Client: My target is a DUF2849 domain-containing protein from Hyphomicrobiales, possibly just one domain of it. The site is a helix with its neighboring loops and strands.

The target sequence: MVVKVLTANRLIDGQAVWLGADGSWQETIDGALVARHVEAVEALEDAGKVAAKANLVVDVNVIDVEEREEGLYPIRLRERIRLSGPTIVTFGDLPLEKPELKRAS

My starting antibody Fv: VH: QITLKESGPTLVKPTQTLTLTCTFSGFSIDAVLIWVSWIRQPPGKALEWLASISSVDRKYYNPSLKSRLTVTKDTSKNQVVLTMTNMDPVDTATYYCARLIGFYLAYWGQGTLVTVSS VL: DIQMTQSPSSLSTSVGDRVTITCRASQDISYYLAWYQQKPGKAPKLLIYLADKLESGVASRFSGSGSGTDFTFTISSLQPEDVATYFCQQYYGMPWTFGQGTKLEIK

Predicted structure:
Amino acid sequence: MVVKVLTANRLIDGQAVWLGADGSWQETIDGALVARHVEAVEALEDAGKVAAKANLVVDVNVIDVEEREEGLYPIRLRERIRLSGPTIVTFGDLPLEKPELKRAS
Amino acid sequence: QITLKESGPTLVKPTQTLTLTCTFSGFSIDAVLIWVSWIRQPPGKALEWLASISSVDRKYYNPSLKSRLTVTKDTSKNQVVLTMTNMDPVDTATYYCARLIGFYLAYWGQGTLVTVSS
Amino acid sequence: DIQMTQSPSSLSTSVGDRVTITCRASQDISYYLAWYQQKPGKAPKLLIYLADKLESGVASRFSGSGSGTDFTFTISSLQPEDVATYFCQQYYGMPWTFGQGTKLEIK
Repeated sequence: MVVKVLTANRLIDGQAVWLGADGSWQETIDGALVARHVEAVEALEDAGKVAAKANLVVDVNVIDVEEREEGLYPIRLRERIRLSGPTIVTFGDLPLEKPELKRAS
Repeated sequence: QITLKESGPTLVKPTQTLTLTCTFSGFSIDAVLIWVSWIRQPPGKALEWLASISSVDRKYYNPSLKSRLTVTKDTSKNQVVLTMTNMDPVDTATYYCARLIGFYLAYWGQGTLVTVSS
Repeated sequence: DIQMTQSPSSLSTSVGDRVTITCRASQDISYYLAWYQQKPGKAPKLLIYLADKLESGVASRFSGSGSGTDFTFTISSLQPEDVATYFCQQYYGMPWTFGQGTKLEIK
């Protein structure tokens, strides 16, 4: 099932982050707030604007993810790459999924 | 630590306008993912969602009551205000304000009973 | 509007018994369902969200299950302090709507 989460880069260090259900920015996609309907997506978009205006994050993006048994799986390759931070993992010859990815709770 | 409290008149005459204030502490209405909602409960009946207001001043109203409702916020006072026009005895209910987390109502005020009677 | 139909409307049972309450939505609401406890004269208290997730600080004897249109709330072993009205709420779409509640009493 395809759902949405909010991601950005933290302004102070460039770290990829995902908005958690408690309103905090987390360094893993685990526990990201999952939006499954229109009003929830609006709230993610609004939260991104608030955080960007407060100079907390840049490159705010609402992204598509699949809910899987092992966790949230971003649909786009660039977003899967961001799960492992700024270090580039070899993508042409290994699985792109992080083993510890879990369904958002 | 997080509290919400409803205040306003407890007795209103038919046709009058009801104004209720929700005063809250322990959070800011301008914080990320904050919505404050108004819900009412007629005696012995189901809860009914009335209105919500978001941190970015988006306002949502129950369509069945939209023409009678206005919700506003005052961040400097930590307050959200509900106005409901043309009150009728069927509007007698306990009125609650509540804070949403993840679109469910995690924190509720104690409620205030409003009786509409001539 | 999404109509929520709850059953039973009341239930009387003994301490230690398993309690089951159901909630049916008039259309598919996926997992966007919450369960609340309301004691007389008090505000509702959130117990369960996303159909089956236990709110922080809520006793483990409470649980929820279901998806789509049919949802179940369970108290595994009824305690005296569980005397209350229990109701569901859908938050799949606006207007958000509530079940009419199940009044739970102890024999």

Consultant: That helix carries acidic Glu39, Glu42 and Asp46 beside nonpolar Ala40, Ala43, Ala47 and Val50. I mark antibody residues HC or LC for heavy or light chain, numbered sequentially along each; unmarked residues are the target's. Every structure, gain, loss and tie here is computed rather than measured.

Client: What does HC S55F do?

Consultant: The mutant is expected to be a stronger binder. In CDR-H2, HC Ser55 only grazes Val50, whereas phenylalanine rests against Asp46 and Ala47. The ring probably covers helix surface that serine cannot reach. HC Leu33 also picks up Ala21 and HC Trp35 picks up Glu39, while HC Val32 leaves Leu19. This becomes the working design, the base for further swaps.

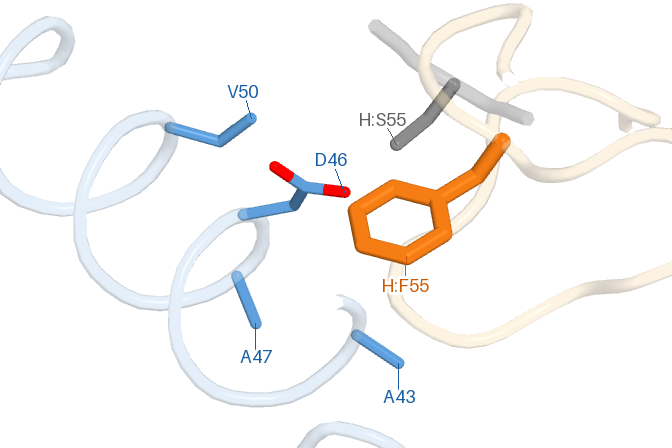
HC S55F, with the old side chain gray, the new one orange, and target Ala43, Asp46, Ala47 and Val50 blue. Only one of the repeated predictions is pictured each time, with dashes for its possible hydrogen bonds; the text counts only contacts that most of the models share.

Client: How about LC G93E?

Consultant: The prediction is essentially unchanged. LC Gly93, in CDR-L3, brushes His37, and glutamate finds no lasting partner, so its charge seems to matter little. The working design stays as it is.

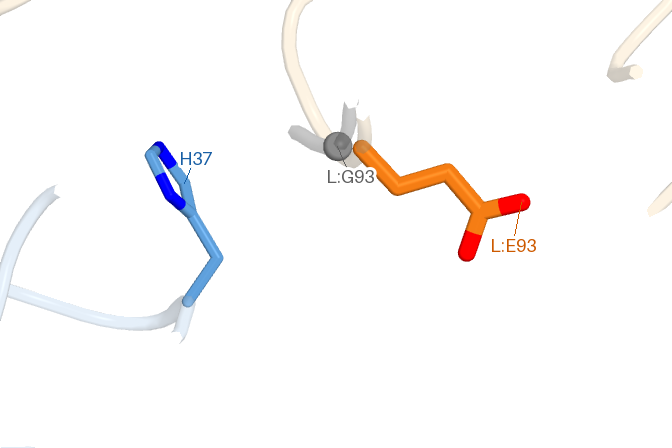
LC G93E beside target His37.

Client: And HC R58T together with HC Y60D?

Consultant: That is a large predicted loss, so neither is kept. In CDR-H2, HC Arg58 forms a salt bridge with Asp46, while HC Tyr60 lies against Glu39 and hydrogen-bonds to Glu42. The mutant cannot be placed reliably. Removing a positive charge and adding a negative one plausibly suits this acidic helix poorly, though the swaps' effects cannot be separated.

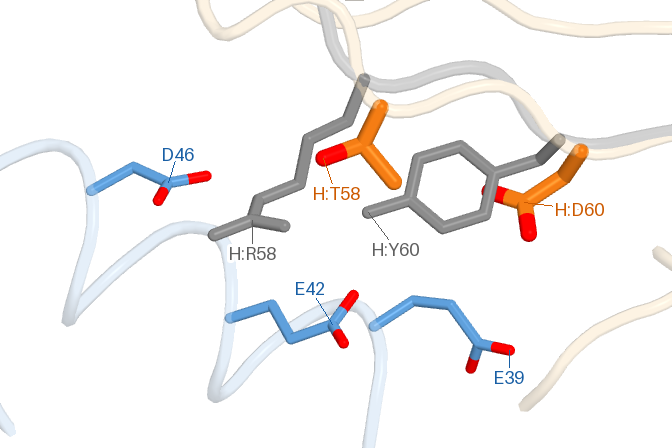
HC R58T and HC Y60D laid onto the earlier design's pose, with target Glu39, Glu42 and Asp46.

Client: What if HC I34V accompanies LC G93E?

Consultant: The pair comes out ahead in the prediction, and both enter the working design. HC position 34, in CDR-H1, has no stable target contact with either side chain, and LC Glu93 again has none, so contacts don't explain the gain. Since LC G93E alone is neutral, I suspect HC I34V or the combination.

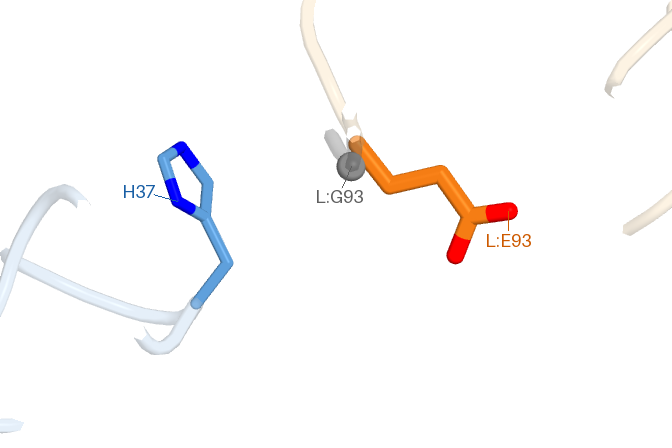
The LC G93E swap of this pair, with target His37.

Client: What happens with LC Y31K?

Consultant: It comes out about level in the prediction and isn't adopted. LC Tyr31, in CDR-L1, hydrogen-bonds to Glu67; lysine makes no persistent contact despite its complementary charge. That hydrogen bond appears dispensable.

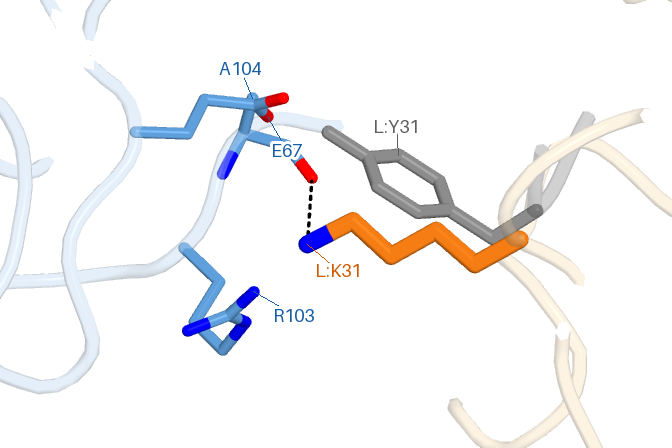
LC Y31K with target Glu67, Arg103 and Ala104.

Client: How does HC L33I fare?

Consultant: This mutant is expected to be a weaker binder, so leucine stays. From CDR-H1, HC Leu33 nestles against the target's Leu19, Ala21, Leu33 and Ala43. Isoleucine loses Ala21 and holds the rest. It is similarly hydrophobic but branches nearer the backbone, which may fit this patch less well.

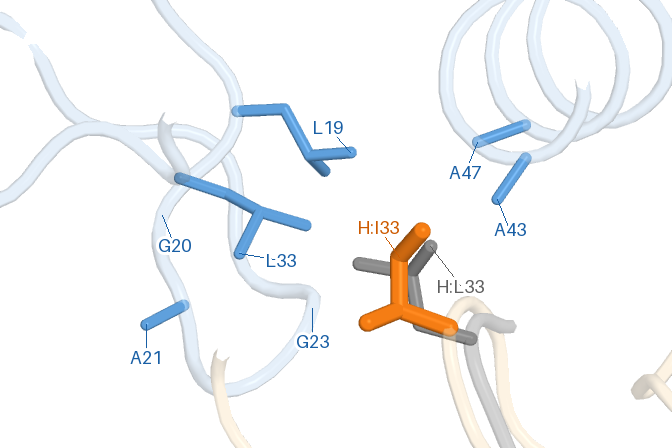
HC L33I among target Leu19, Ala21, Leu33, Ala43 and Ala47.

Client: What about HC Y60F with LC W96S?

Consultant: There is no appreciable predicted change, and the working design stands. HC Phe60 still leans on Glu39 but lacks the hydroxyl that bonds to Glu42. In CDR-L3, serine gives up LC Trp96's faint touch on His37. Meanwhile HC Leu33 gains Gly23 and HC Phe103 loses Ala43. The ring may be enough at HC position 60, unless the swaps offset each other.

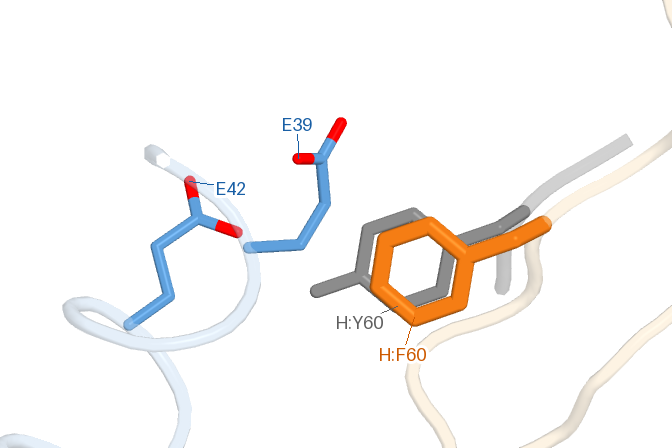
HC Y60F beside target Glu39 and Glu42.

Client: Suppose we combine HC R58Y and LC M94H?

Consultant: The mutant falls far behind in the prediction and is set aside. HC Arg58 pairs with Asp46, and LC Met94, in CDR-L3, sits against Glu39; their replacements have no trustworthy modelled position. Tyrosine cannot form that salt bridge, a plausible cause, but histidine may also be a poor substitute for flexible methionine.

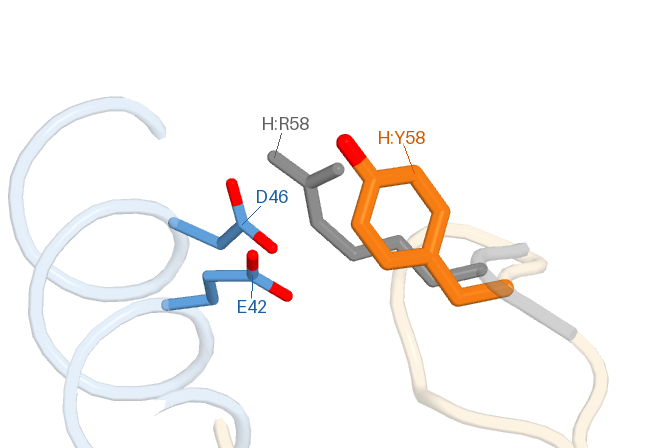
HC R58Y with target Glu42 and Asp46.

Client: Where does HC F55I land?

Consultant: It is expected to be a much weaker binder, so phenylalanine remains. The ring's packing against Asp46 and Ala47 disappears, and isoleucine makes no steady contact instead. HC Leu33 also loses Ala21. New contacts, HC Ile101 against Asp22 and a backbone hydrogen bond between HC Gly102 and Ala21, evidently don't compensate. With serine also poorer here, reach and a flat face seem more useful than hydrophobicity alone.

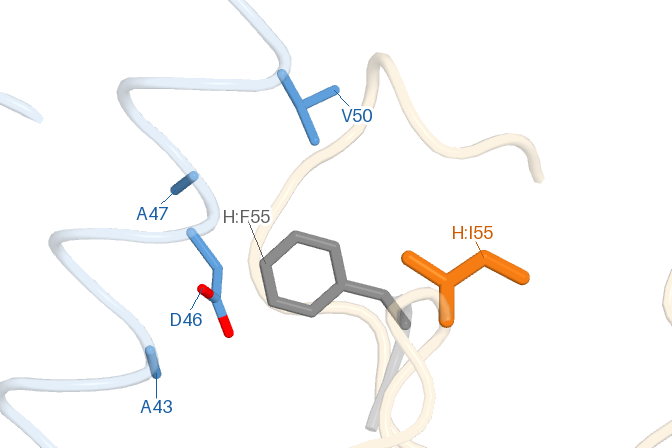
HC F55I with target Ala43, Asp46, Ala47 and Val50.

Client: And HC W35I plus HC L105P?

Consultant: That brings a predicted gain, and both join the working design. By now HC Trp35, in CDR-H1, only skims Glu39 and Ala43, and isoleucine skims just Ala43. HC position 105, in CDR-H3, has no regular target contact before or after, and HC Leu33 loses Ala21. These contacts don't account for the result. An effect on loop shape is conceivable, but neither swap can be credited alone.

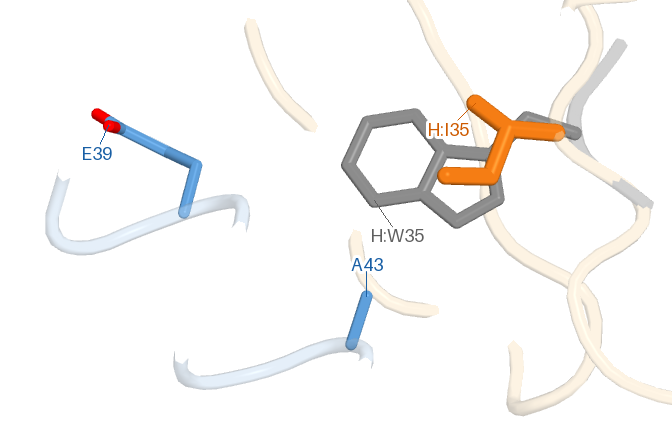
HC W35I near target Glu39 and Ala43.

Client: What is the effect of HC F103L?

Consultant: A large predicted loss, so it is dropped. HC Phe103, in CDR-H3, spans the target's Leu33, Ala40 and Ala43, while leucine reaches only Ala40. HC Ile101 also loses Ala21, although HC Leu33 gains Ala21 and Gly23. The smaller side chain probably leaves this nonpolar surface underfilled.

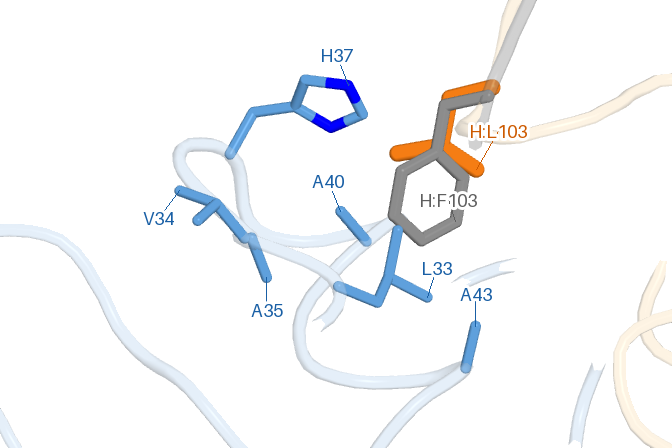
HC F103L among target Leu33, His37, Ala40 and Ala43.

Client: How does LC A51E compare?

Consultant: Predicted binding is about the same, and the swap isn't carried forward. Neither alanine nor glutamate at this CDR-L2 position engages the target consistently, which may be why the charge is tolerated.

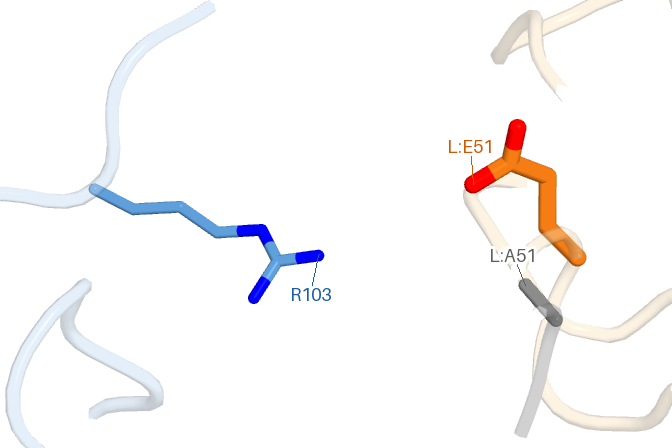
LC A51E with target Arg103.

Client: What about HC L33F alongside LC Y92E?

Consultant: They come out far behind in the prediction, and both are left out. In the working design, HC Leu33 contacts the target's Leu19, Leu33, Ala43 and Ala47. LC Tyr92, in CDR-L3, lies against Arg36 and hydrogen-bonds to it, including through backbone. The mutant has no dependable pose. Phenylalanine might crowd the patch, or glutamate might sacrifice aromatic packing despite complementing arginine's charge.

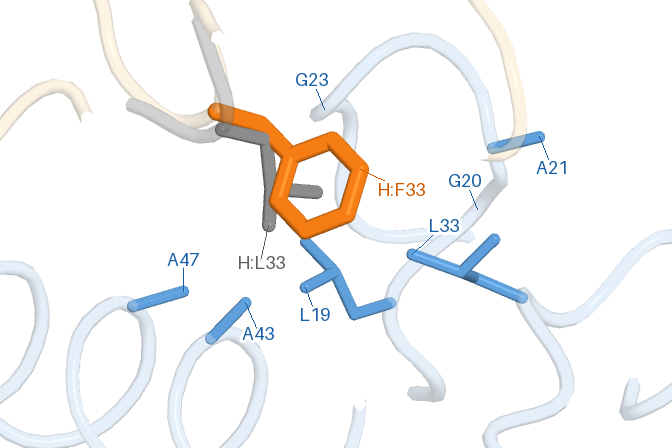
HC L33F with target Leu19, Ala21, Leu33, Ala43 and Ala47.

Client: And HC F55I paired with LC K53N?

Consultant: The predicted loss is large, leaving the working design unchanged. HC Phe55 covers Asp46 and Ala47, whereas LC Lys53, in CDR-L2, hardly reaches Arg103. The mutant's placement is too uncertain to read new contacts. Since HC F55I does so poorly alone, losing the ring is the likelier cause.

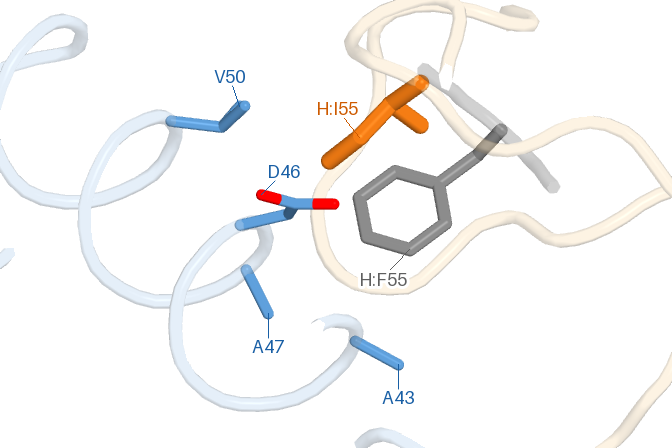
The HC F55I swap of this pair, with target Ala43, Asp46, Ala47 and Val50.

Client: What do LC Y32S and LC W96S do together?

Consultant: This mutant is expected to be a stronger binder, and both swaps are kept. LC Tyr32, in CDR-L1, rests on Arg36 and hydrogen-bonds to Glu67; serine merely grazes Arg36. LC position 96 now has no stable contact with either residue. The hydrogen bonds from LC Tyr31 to Glu67 and from the LC Tyr92 side chain to Arg36 also go. Lost contacts don't explain a gain. Smaller side chains might let the antibody settle better, but neither swap is isolated.

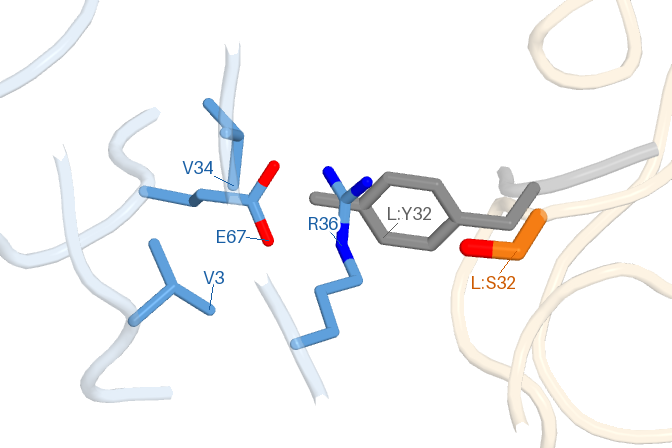
LC Y32S with target Val3, Val34, Arg36 and Glu67.

Client: Which design is best overall?

Consultant: That one, which comes out far ahead of the start in the prediction and has a confidently modelled interface. It carries HC I34V, W35I, S55F and L105P, plus LC Y32S, G93E and W96S.

Its sequences: VH: QITLKESGPTLVKPTQTLTLTCTFSGFSIDAVLVIVSWIRQPPGKALEWLASISFVDRKYYNPSLKSRLTVTKDTSKNQVVLTMTNMDPVDTATYYCARLIGFYPAYWGQGTLVTVSS VL: DIQMTQSPSSLSTSVGDRVTITCRASQDISYSLAWYQQKPGKAPKLLIYLADKLESGVASRFSGSGSGTDFTFTISSLQPEDVATYFCQQYYEMPSTFGQGTKLEIK

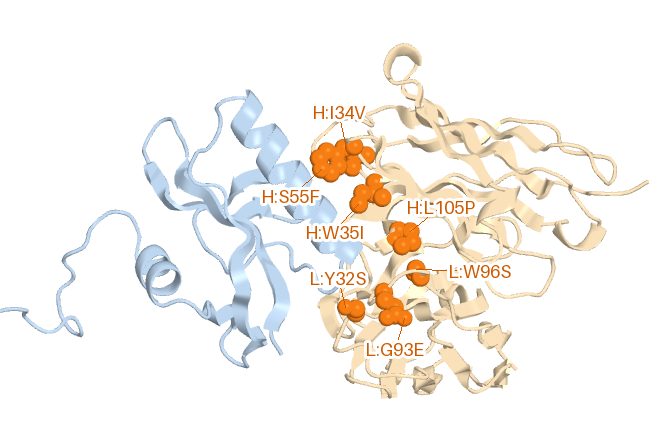
The whole final complex, with the target pale blue, the binder pale orange and side chains that differ from the start as orange spheres.

Client: So what does this target want from a binder?

Consultant: The predictions favor well-fitted hydrophobic side chains over the helix's alanines and the adjoining leucines. That means leucine at HC position 33, phenylalanine at HC position 55 against Asp46 and Ala47, and phenylalanine at HC position 103 across the target's Leu33, Ala40 and Ala43.

Along the acidic residues, they favor keeping positive HC Arg58 at Asp46 and an aromatic ring at HC position 60 against Glu39. LC Met94 on Glu39 and LC Tyr92 on Arg36 also look worth retaining, though the evidence for all these comes from paired swaps. The light chain's hydrogen bonds to Glu67 appear optional.

The predictions argue against trading either phenylalanine for a smaller aliphatic residue, reshaping HC Leu33, or making CDR-H2 more negative where it faces the acidic helix.